# Substitutions in a nanobody against an archaeal HNH endonuclease

Target, an archaeal HNH endonuclease or possibly one domain of it: MHKYKVPRQEEKCVICDRLRESESLYCKYHRLAYERLKSGYNEWRKRKKNITWSKYLDVVYNNKYTGKWIKEVIEGIRRGKHEGKT

Starting nanobody (VHH): QVQLQESGGGLVQAGGSLRLSCAASGSISSIDVMGWYRQAPGKEREFVAAIFSGGGTAYADSVKGRFTISRDNAKNTVYLQMNSLKPEDTAVYYCAVDLVGRIKRLYWGQGTQVTVSS

Structure prediction before any mutation:
């Protein structure tokens, strides 16, 4: 049984300061959002086979009902971790 | 199945440079993120850098300003340009990819050794 180790910067979510999960780039919350995002794309492609990942992300990002976690994942895909410059 | 082929590792003196490559092939859907992790002797595997399909990047603080990640989407290949190498960069470097068509798994390469002598 492994003991908890003190978190280091290299072990954090690529979106936020939470620990990322094992073998993931994301913490629990952003991973779940990312999985929902991928699931939605794969379902969408069953009806619109020519939609690209990039176009799908645009549609989801601009939907006012899309949750915060999913929008943050899309921002990460486009710009990476934003550390606040202004 | 997905195959990852890593190259570019080796032995270099401190202050030197290396460029790692990793090409993904096989039954692949769209690749969203490609990246690099490393594991030094006696340490746990740690994140180094990632690049997403939209151009977003993330770097570990220990490599910012020295390492640059890039990708060639037509070749499904990720590169890591490592400059100003230090002995503490010595590790096995692992390529990782995340496929849009696979919900829950990163795919991992076999690793390539980078050794930085002082």
């Amino acid at each position: 049984m492994h003991k908890y180790k003190v978190p280091r910067q290299e072990e954090k979510c690529v979106i936020c300061d939470r620990l990322r999960e094992s073998e993931s780039l994301y913490c629990k919350y952003h991973r779940l959002a990312y999985e929902r995002l991928k699931s939605g794309y794969n379902e969408w492609r069953k009806r619109k086979k020519n939609i690209t990942w990039s176009k799908y992300l645009d549609v989801v990002y601009n939907n006012k009902y899309t949750g915060k976690w999913i929008k943050e994942v899309i921002e990460g895909i486009r710009r990476g971790k934003h550390e606040g410059k202004t | 199945q997905v195959q990852l082929q890593e190259s570019g590792g080796g032995l270099v003196q401190a202050g030197g440079s290396l460029r790692l490559s990793c090409a993904a092939s096989g039954s692949i859907s769209s690749i969203d993120v490609m990246g690099w992790y490393r594991q030094a002797p006696g340490k746990e595997r740690e994140f180094v850098a990632a690049i997403f399909s939209g151009g977003g990047t993330a770097y570990a603080d220990s490599v910012k300003g020295r390492f640059t990640i890039s990708r060639d989407n037509a070749k499904n290949t990720v590169y890591l340009q490592m400059n100003s190498l230090k002995p503490e960069d010595t590790a096995v470097y692992y390529c990782a990819v995340d496929l849009v068509g696979r919900i829950k798994r990163l795919y991992w390469g076999q690793g390539t050794q980078v050794t930085v002598s002082s």

In the starting model, the binder's CDR2 and nearby framework covered hydrophobic target residues V14, L25, Y26 and I77. CDR1 met target Y34 and W53, while CDR3 ran along the target helix bearing E35, K38, Y41 and N42. Numbering is sequential along each chain and follows no antibody scheme.

All structures and changes in binding were computed, and none was checked by measurement.

## Candidate 1: F52W

Binder F52, in CDR2, rested against target V14, Y26 and I77. The sequence containing F52W was predicted to bind more tightly than the starting design and became the best design so far.

Tryptophan stayed against target V14 and I77, reached L25 and hydrogen-bonded to Y26. The indole probably suited this patch by combining a broader hydrophobic face with an NH donor.

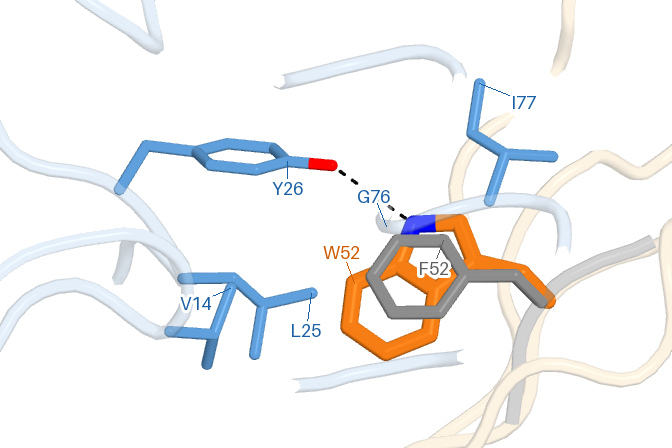
F52W with the old side chain in gray, the new one in orange, and target V14, L25, Y26 and I77 in blue. In every panel, a dashed line is a polar contact in that particular model; some don't hold up in repeat predictions, and the text doesn't count them.

## Candidate 2: D32S

In CDR1, binder D32 lay against target Y34 and W53 and hydrogen-bonded to both. The prediction was that introducing D32S would weaken binding sharply.

No reliable pose emerged. Serine may have been too short to bridge the two target side chains as the carboxylate had.

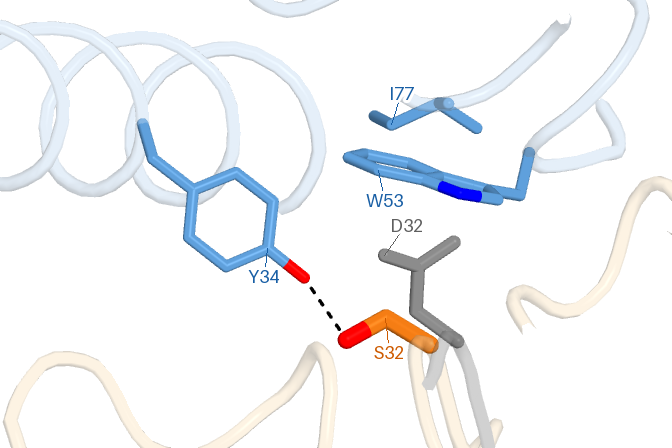
D32S beside target Y34, W53 and I77.

## Candidate 3: G56A

Binder G56, in CDR2, made backbone-to-backbone hydrogen bonds with target I77 and R78. Built from the best design so far, the G56A variant was the weaker binder by prediction.

Alanine touched target R79, but both backbone bonds disappeared, as did the bond from binder S53 to target W53. The added methyl group probably disturbed a close backbone approach that glycine allowed.

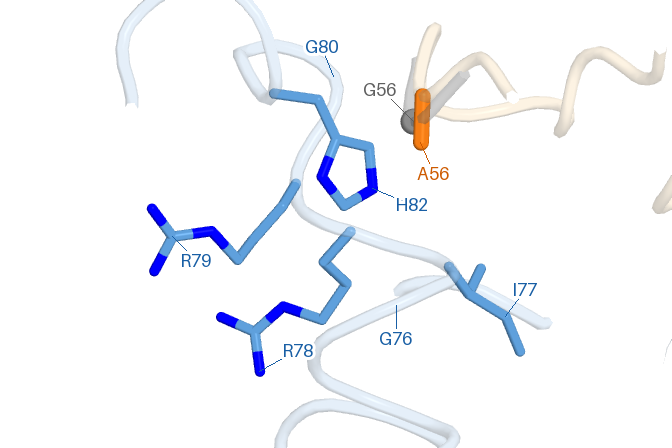
G56A near target I77, R78 and R79.

## Candidate 4: K104S

Binder K104, in CDR3, leaned on target E35. Carrying K104S, the binder formed a weaker modelled interaction than the best design so far.

Serine still touched target E35, but the backbones of binder V100 and I103 lost their hydrogen bonds to target N42 and K38, respectively. A larger side chain here may have helped seat the loop on the helix.

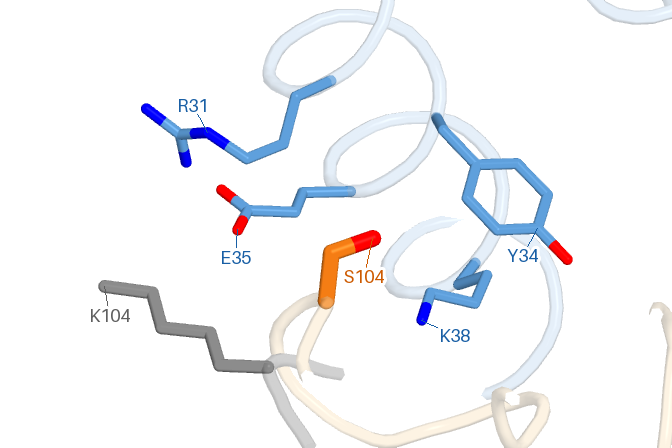
K104S with target R31, Y34, E35 and K38.

## Candidate 5: D32E

This substitution lengthened binder D32, the hydrogen-bond partner of target Y34 and W53, while keeping its charge. With D32E in place, predicted binding fell.

Glutamate touched target Y34 and I77 but hydrogen-bonded only to W53. In CDR2, binder S53 and G56 lost their hydrogen bonds to the target, suggesting that the extra methylene displaced the neighboring loop.

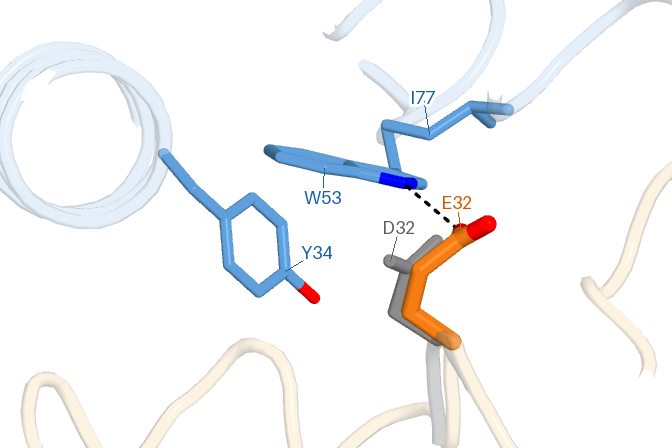
D32E alongside target Y34, W53 and I77.

## Candidate 6: D98I

Binder D98, in CDR3, formed a salt bridge with target K38 and touched Y34. The sequence containing D98I was predicted to bind far more loosely.

The binder could not be placed with confidence. A likely cause was the loss of the negative charge that had paired with the target lysine.

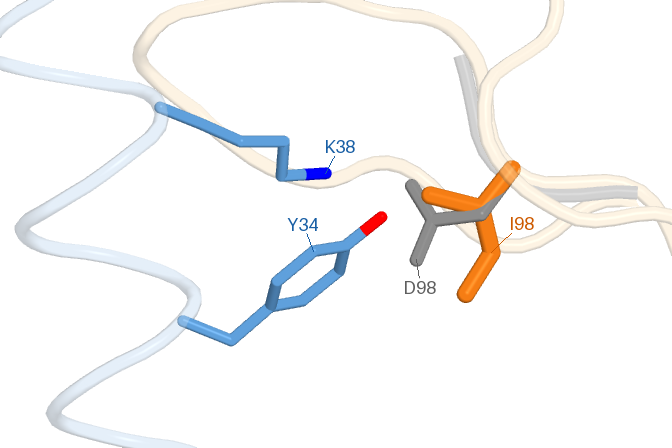
D98I laid onto the earlier design's pose, with target Y34 and K38.

## Candidate 7: L99V

Binder L99, in CDR3, hydrogen-bonded to target K38 through its backbone. If L99V was introduced, binding was expected to weaken.

Valine only grazed target K38, and binder I103 no longer packed against that lysine. Branching at the beta carbon may have shifted the loop's backbone, which would explain how a side-chain change cost a main-chain bond.

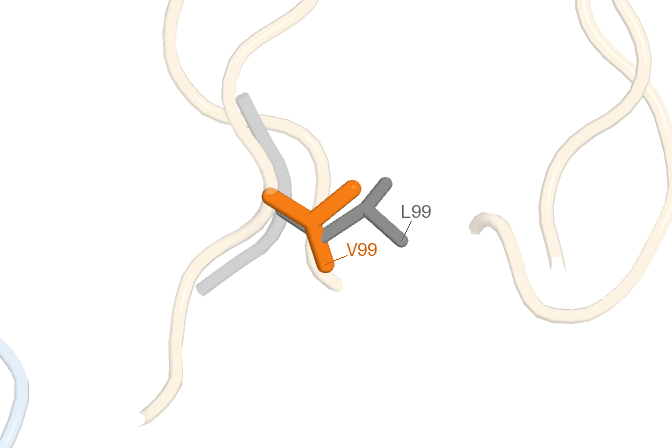
L99V, with no target residue close enough to be drawn.

## Candidate 8: V100E

Binder V100, in CDR3, sat against target Y41 and W53, with its backbone hydrogen-bonded to target N42. The V100E variant, made from the best design so far, was computed to be much the weaker binder.

It yielded no dependable pose. Burying a carboxylate against aromatic rings probably carried too high a cost in lost hydration.

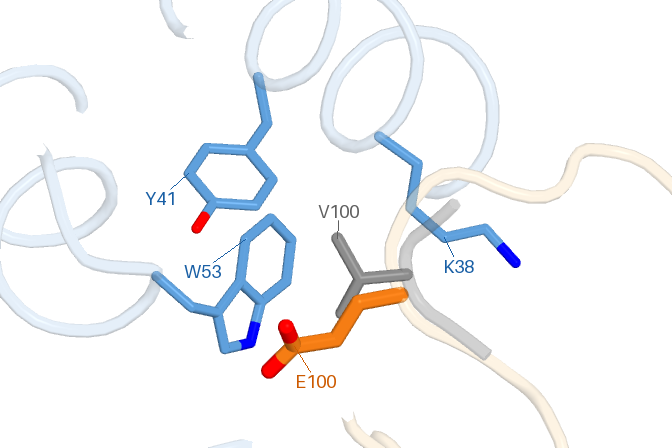
V100E near target K38, Y41 and W53.

## Candidate 9: R102K

Binder R102, in CDR3, met target K38 through a backbone hydrogen bond. Carrying R102K, the binder formed a predicted interaction that roughly matched that of the best design so far, and arginine was retained.

Lysine preserved the bond, as might be expected of a contact made by the main chain.

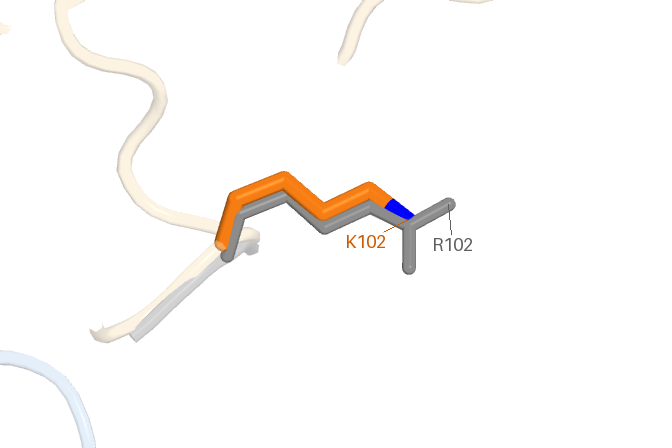
R102K, with no target residue in drawing range.

## Candidate 10: W52I

Binder W52 covered target V14, L25 and I77 and hydrogen-bonded to Y26. With W52I in place, computed binding fell steeply.

No convincing pose was found. Isoleucine is hydrophobic but lacks both a flat ring and a side-chain donor, so hydrophobicity alone appeared insufficient here.

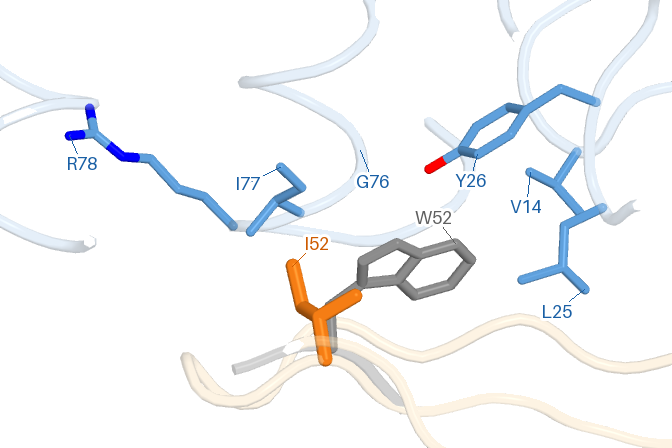
W52I laid onto the earlier design's pose, among target V14, L25, Y26 and I77.

## Candidate 11: D32Y

Here an aromatic residue replaced binder D32, which bridged target Y34 and W53. The sequence containing D32Y bound much more loosely in the prediction.

Its placement on the target was uncertain. The ring was probably too bulky for the space and could not reproduce aspartate's hydrogen-bond geometry.

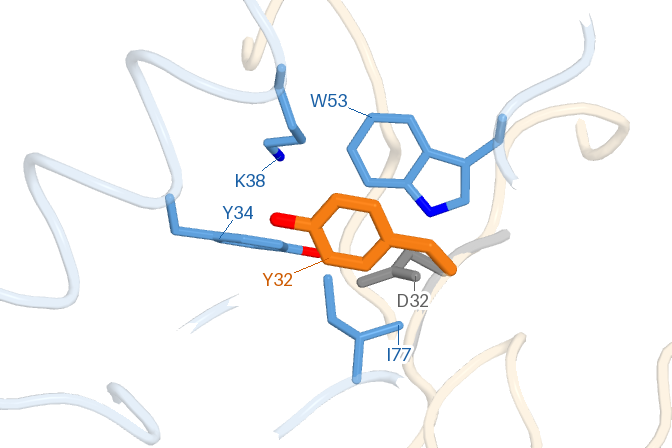
D32Y overlaid on the earlier design's pose, with target Y34, K38, W53 and I77.

## Candidate 12: A58R

Binder A58, in CDR2, touched target V14. Introducing A58R was predicted to weaken binding.

Arginine kept that contact and added a hydrogen bond to the backbone of target V14, while binder G56 lost its backbone bond to target R78. The new bond apparently did not repay the cost of fitting in a long, charged side chain.

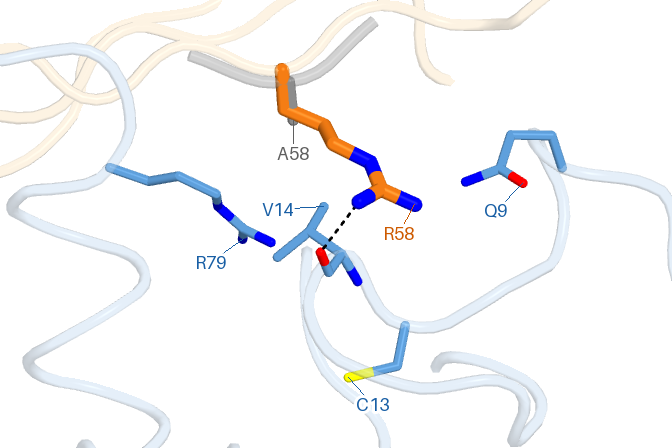
A58R with target Q9, C13, V14 and R79.

## Candidate 13: Y59W

Binder Y59, in CDR2, only brushed target Q9. Built from the best design so far, the Y59W variant was predicted to be neither clearly stronger nor weaker, and it was not carried forward.

Tryptophan found no consistent target contact, suggesting a peripheral position. The bond between binder S53 and target W53 disappeared without evident cost.

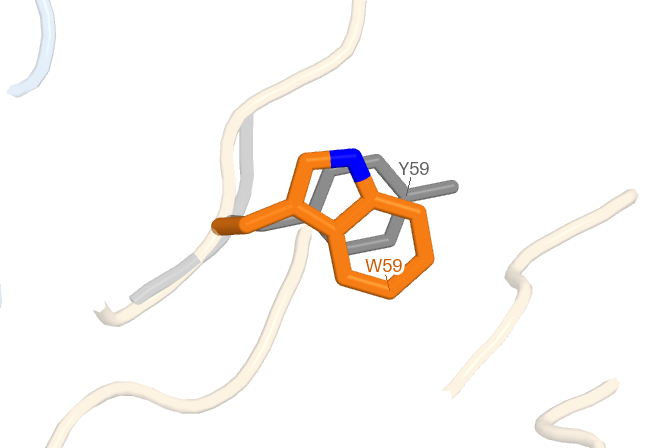
Y59W, with no target residue near enough to show.

## Candidate 14: V100R

This substitution put a positive charge at binder V100, which lay against target Y41 and W53. Carrying V100R, the binder formed a far weaker computed interaction than the best design so far.

No trustworthy pose resulted. Together with V100E, this suggested that the aromatic site favored a compact nonpolar group over a longer side chain of either charge.

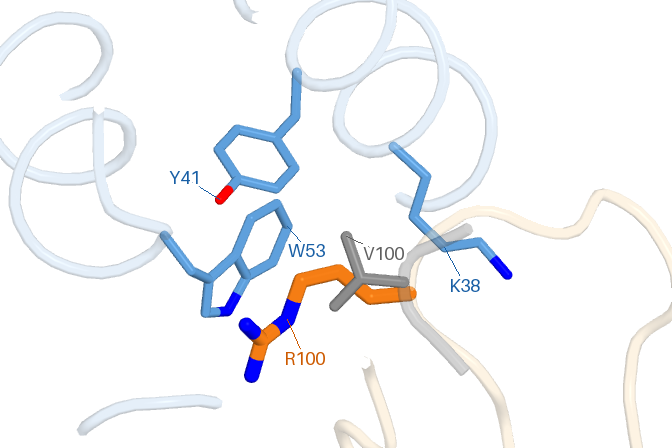
V100R beside target K38, Y41 and W53.

## Candidate 15: D32T

Threonine replaced binder D32 and the carboxylate that hydrogen-bonded to target Y34 and W53. With D32T in place, modelled binding fell.

Threonine kept the bond to target Y34 but only rested against W53, and binder G56 lost its bond to target R78. The methyl group may have supplied packing that serine could not, which would fit the milder loss.

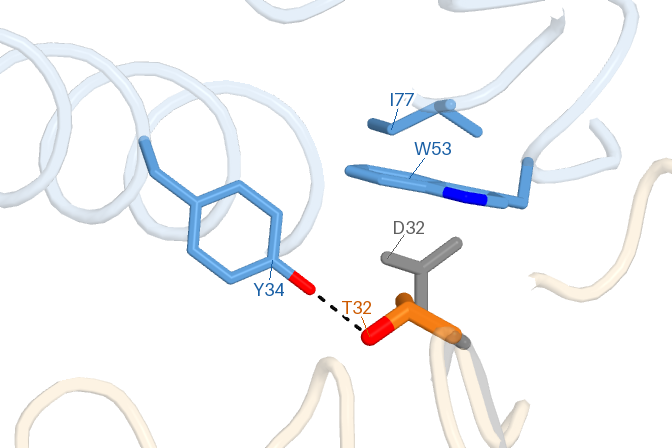
D32T next to target Y34, W53 and I77.

## Candidate 16: K104Y

Binder K104 contacted only target E35. The sequence containing K104Y was predicted to bind more tightly and, with F52W retained, became the best design so far.

Tyrosine spread across target S24, Y26, R31, Y34 and E35 and hydrogen-bonded to the backbone of target L25. Binder L106 also reached target S24. The ring probably filled space between the target's loop and helix that lysine and serine had left open.

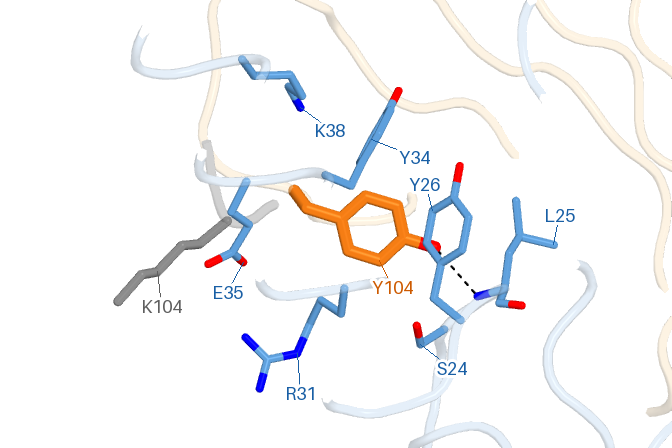
K104Y among target S24, L25, Y26, R31, Y34 and E35.

## Candidate 17: V33I

Binder V33, in CDR1, rested on target L25. If V33I was introduced, binding was expected to improve, so it joined F52W and K104Y in the best design so far.

Isoleucine kept target L25 and also reached Y34. Several neighboring contacts were gained or lost, but the simplest reading was that one more carbon improved the hydrophobic fit.

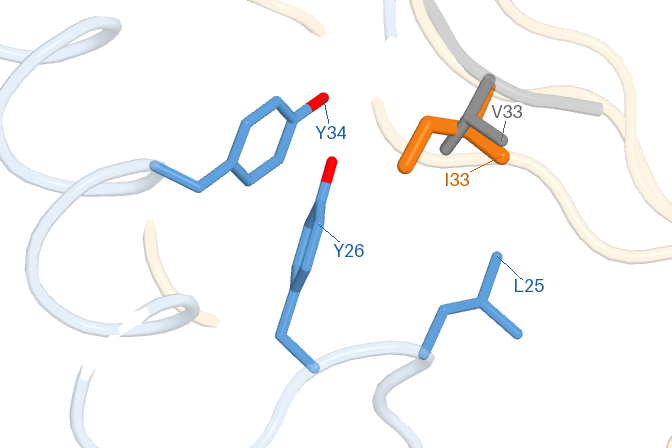
V33I with target L25, Y26 and Y34.

## Candidate 18: D98L

Binder D98 paired with target K38 and touched Y34, and it now also lay near the like charge of target E35. The D98L variant, built from the best design so far, was predicted to be the weaker binder.

The pose shifted, placing leucine against target S24, L25 and Y26. Binder D32 traded its hydrogen bonds with target Y34 and W53 for one with Y26. The salt bridge had probably helped hold the binder in register.

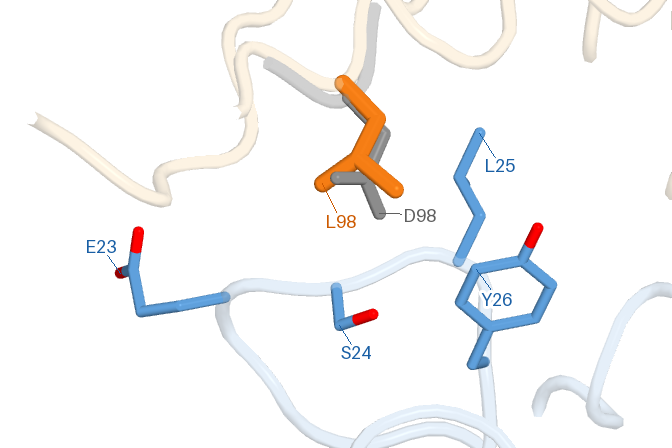
D98L with the old binder laid onto the new pose, beside target E23, S24, L25 and Y26.

## Candidate 19: L99W

Binder L99 still engaged target K38 through its backbone. Carrying L99W, the binder formed a modelled interaction about equal to that of the best design so far, and leucine stayed.

The backbone bond survived, and the indole added no target contact of its own. Set beside L99V, this suggested that bulk mattered less here than beta branching.

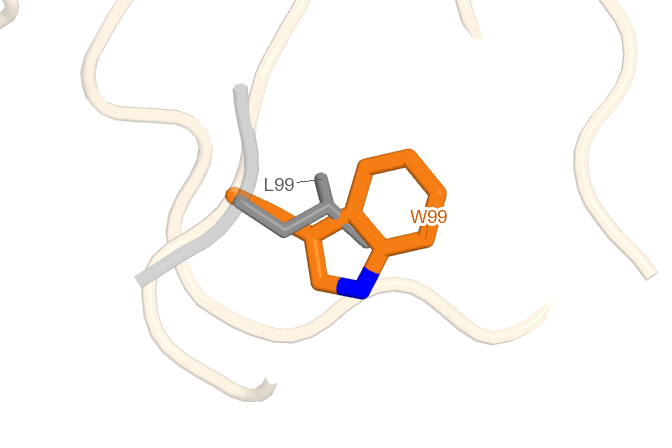
L99W, with no target residue close enough to appear.

## The best design and what the predictions favored

The best design combined F52W, K104Y and V33I. It was predicted to bind far better than the starting nanobody, with a confidently modelled interface.

Final sequence: QVQLQESGGGLVQAGGSLRLSCAASGSISSIDIMGWYRQAPGKEREFVAAIWSGGGTAYADSVKGRFTISRDNAKNTVYLQMNSLKPEDTAVYYCAVDLVGRIYRLYWGQGTQVTVSS

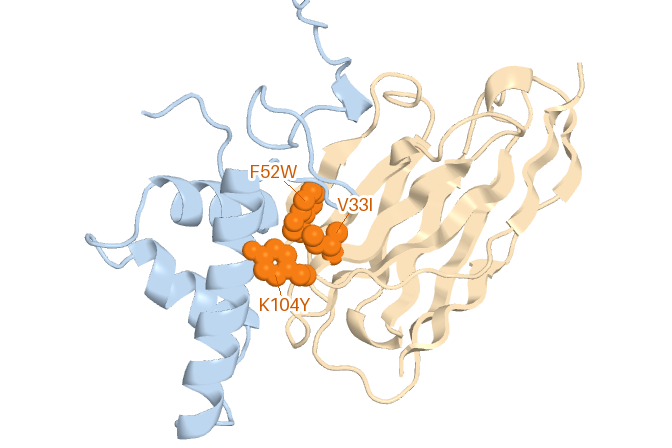
The whole final complex, with the target in pale blue, the binder in pale orange, and binder I33, W52 and Y104 as orange spheres.

The predictions favored fuller packing at positions already touching the target. Tryptophan suited binder position 52, against target V14, L25, Y26 and I77, and isoleucine suited position 33, against target L25 and Y34. Tyrosine suited position 104, although in the final model its contacts had narrowed to target R31 and E35. Binder positions 59, 99 and 102 tolerated Y59W, L99W and R102K without predicted gain.

The modelled interface also rested on residues present from the start: binder D32 bridging target Y34 and W53, binder D98 pairing with target K38, and compact, nonpolar binder V100 against target Y41 and W53. Small residues, G56 and A58, were preferred where the binder's CDR2 approached closely. On the binder, the predictions argued against changing the reach of D32, making position 98 hydrophobic, charging position 100, removing the ring at 52, shrinking 104, crowding 56 or 58, and placing beta-branched valine at 99.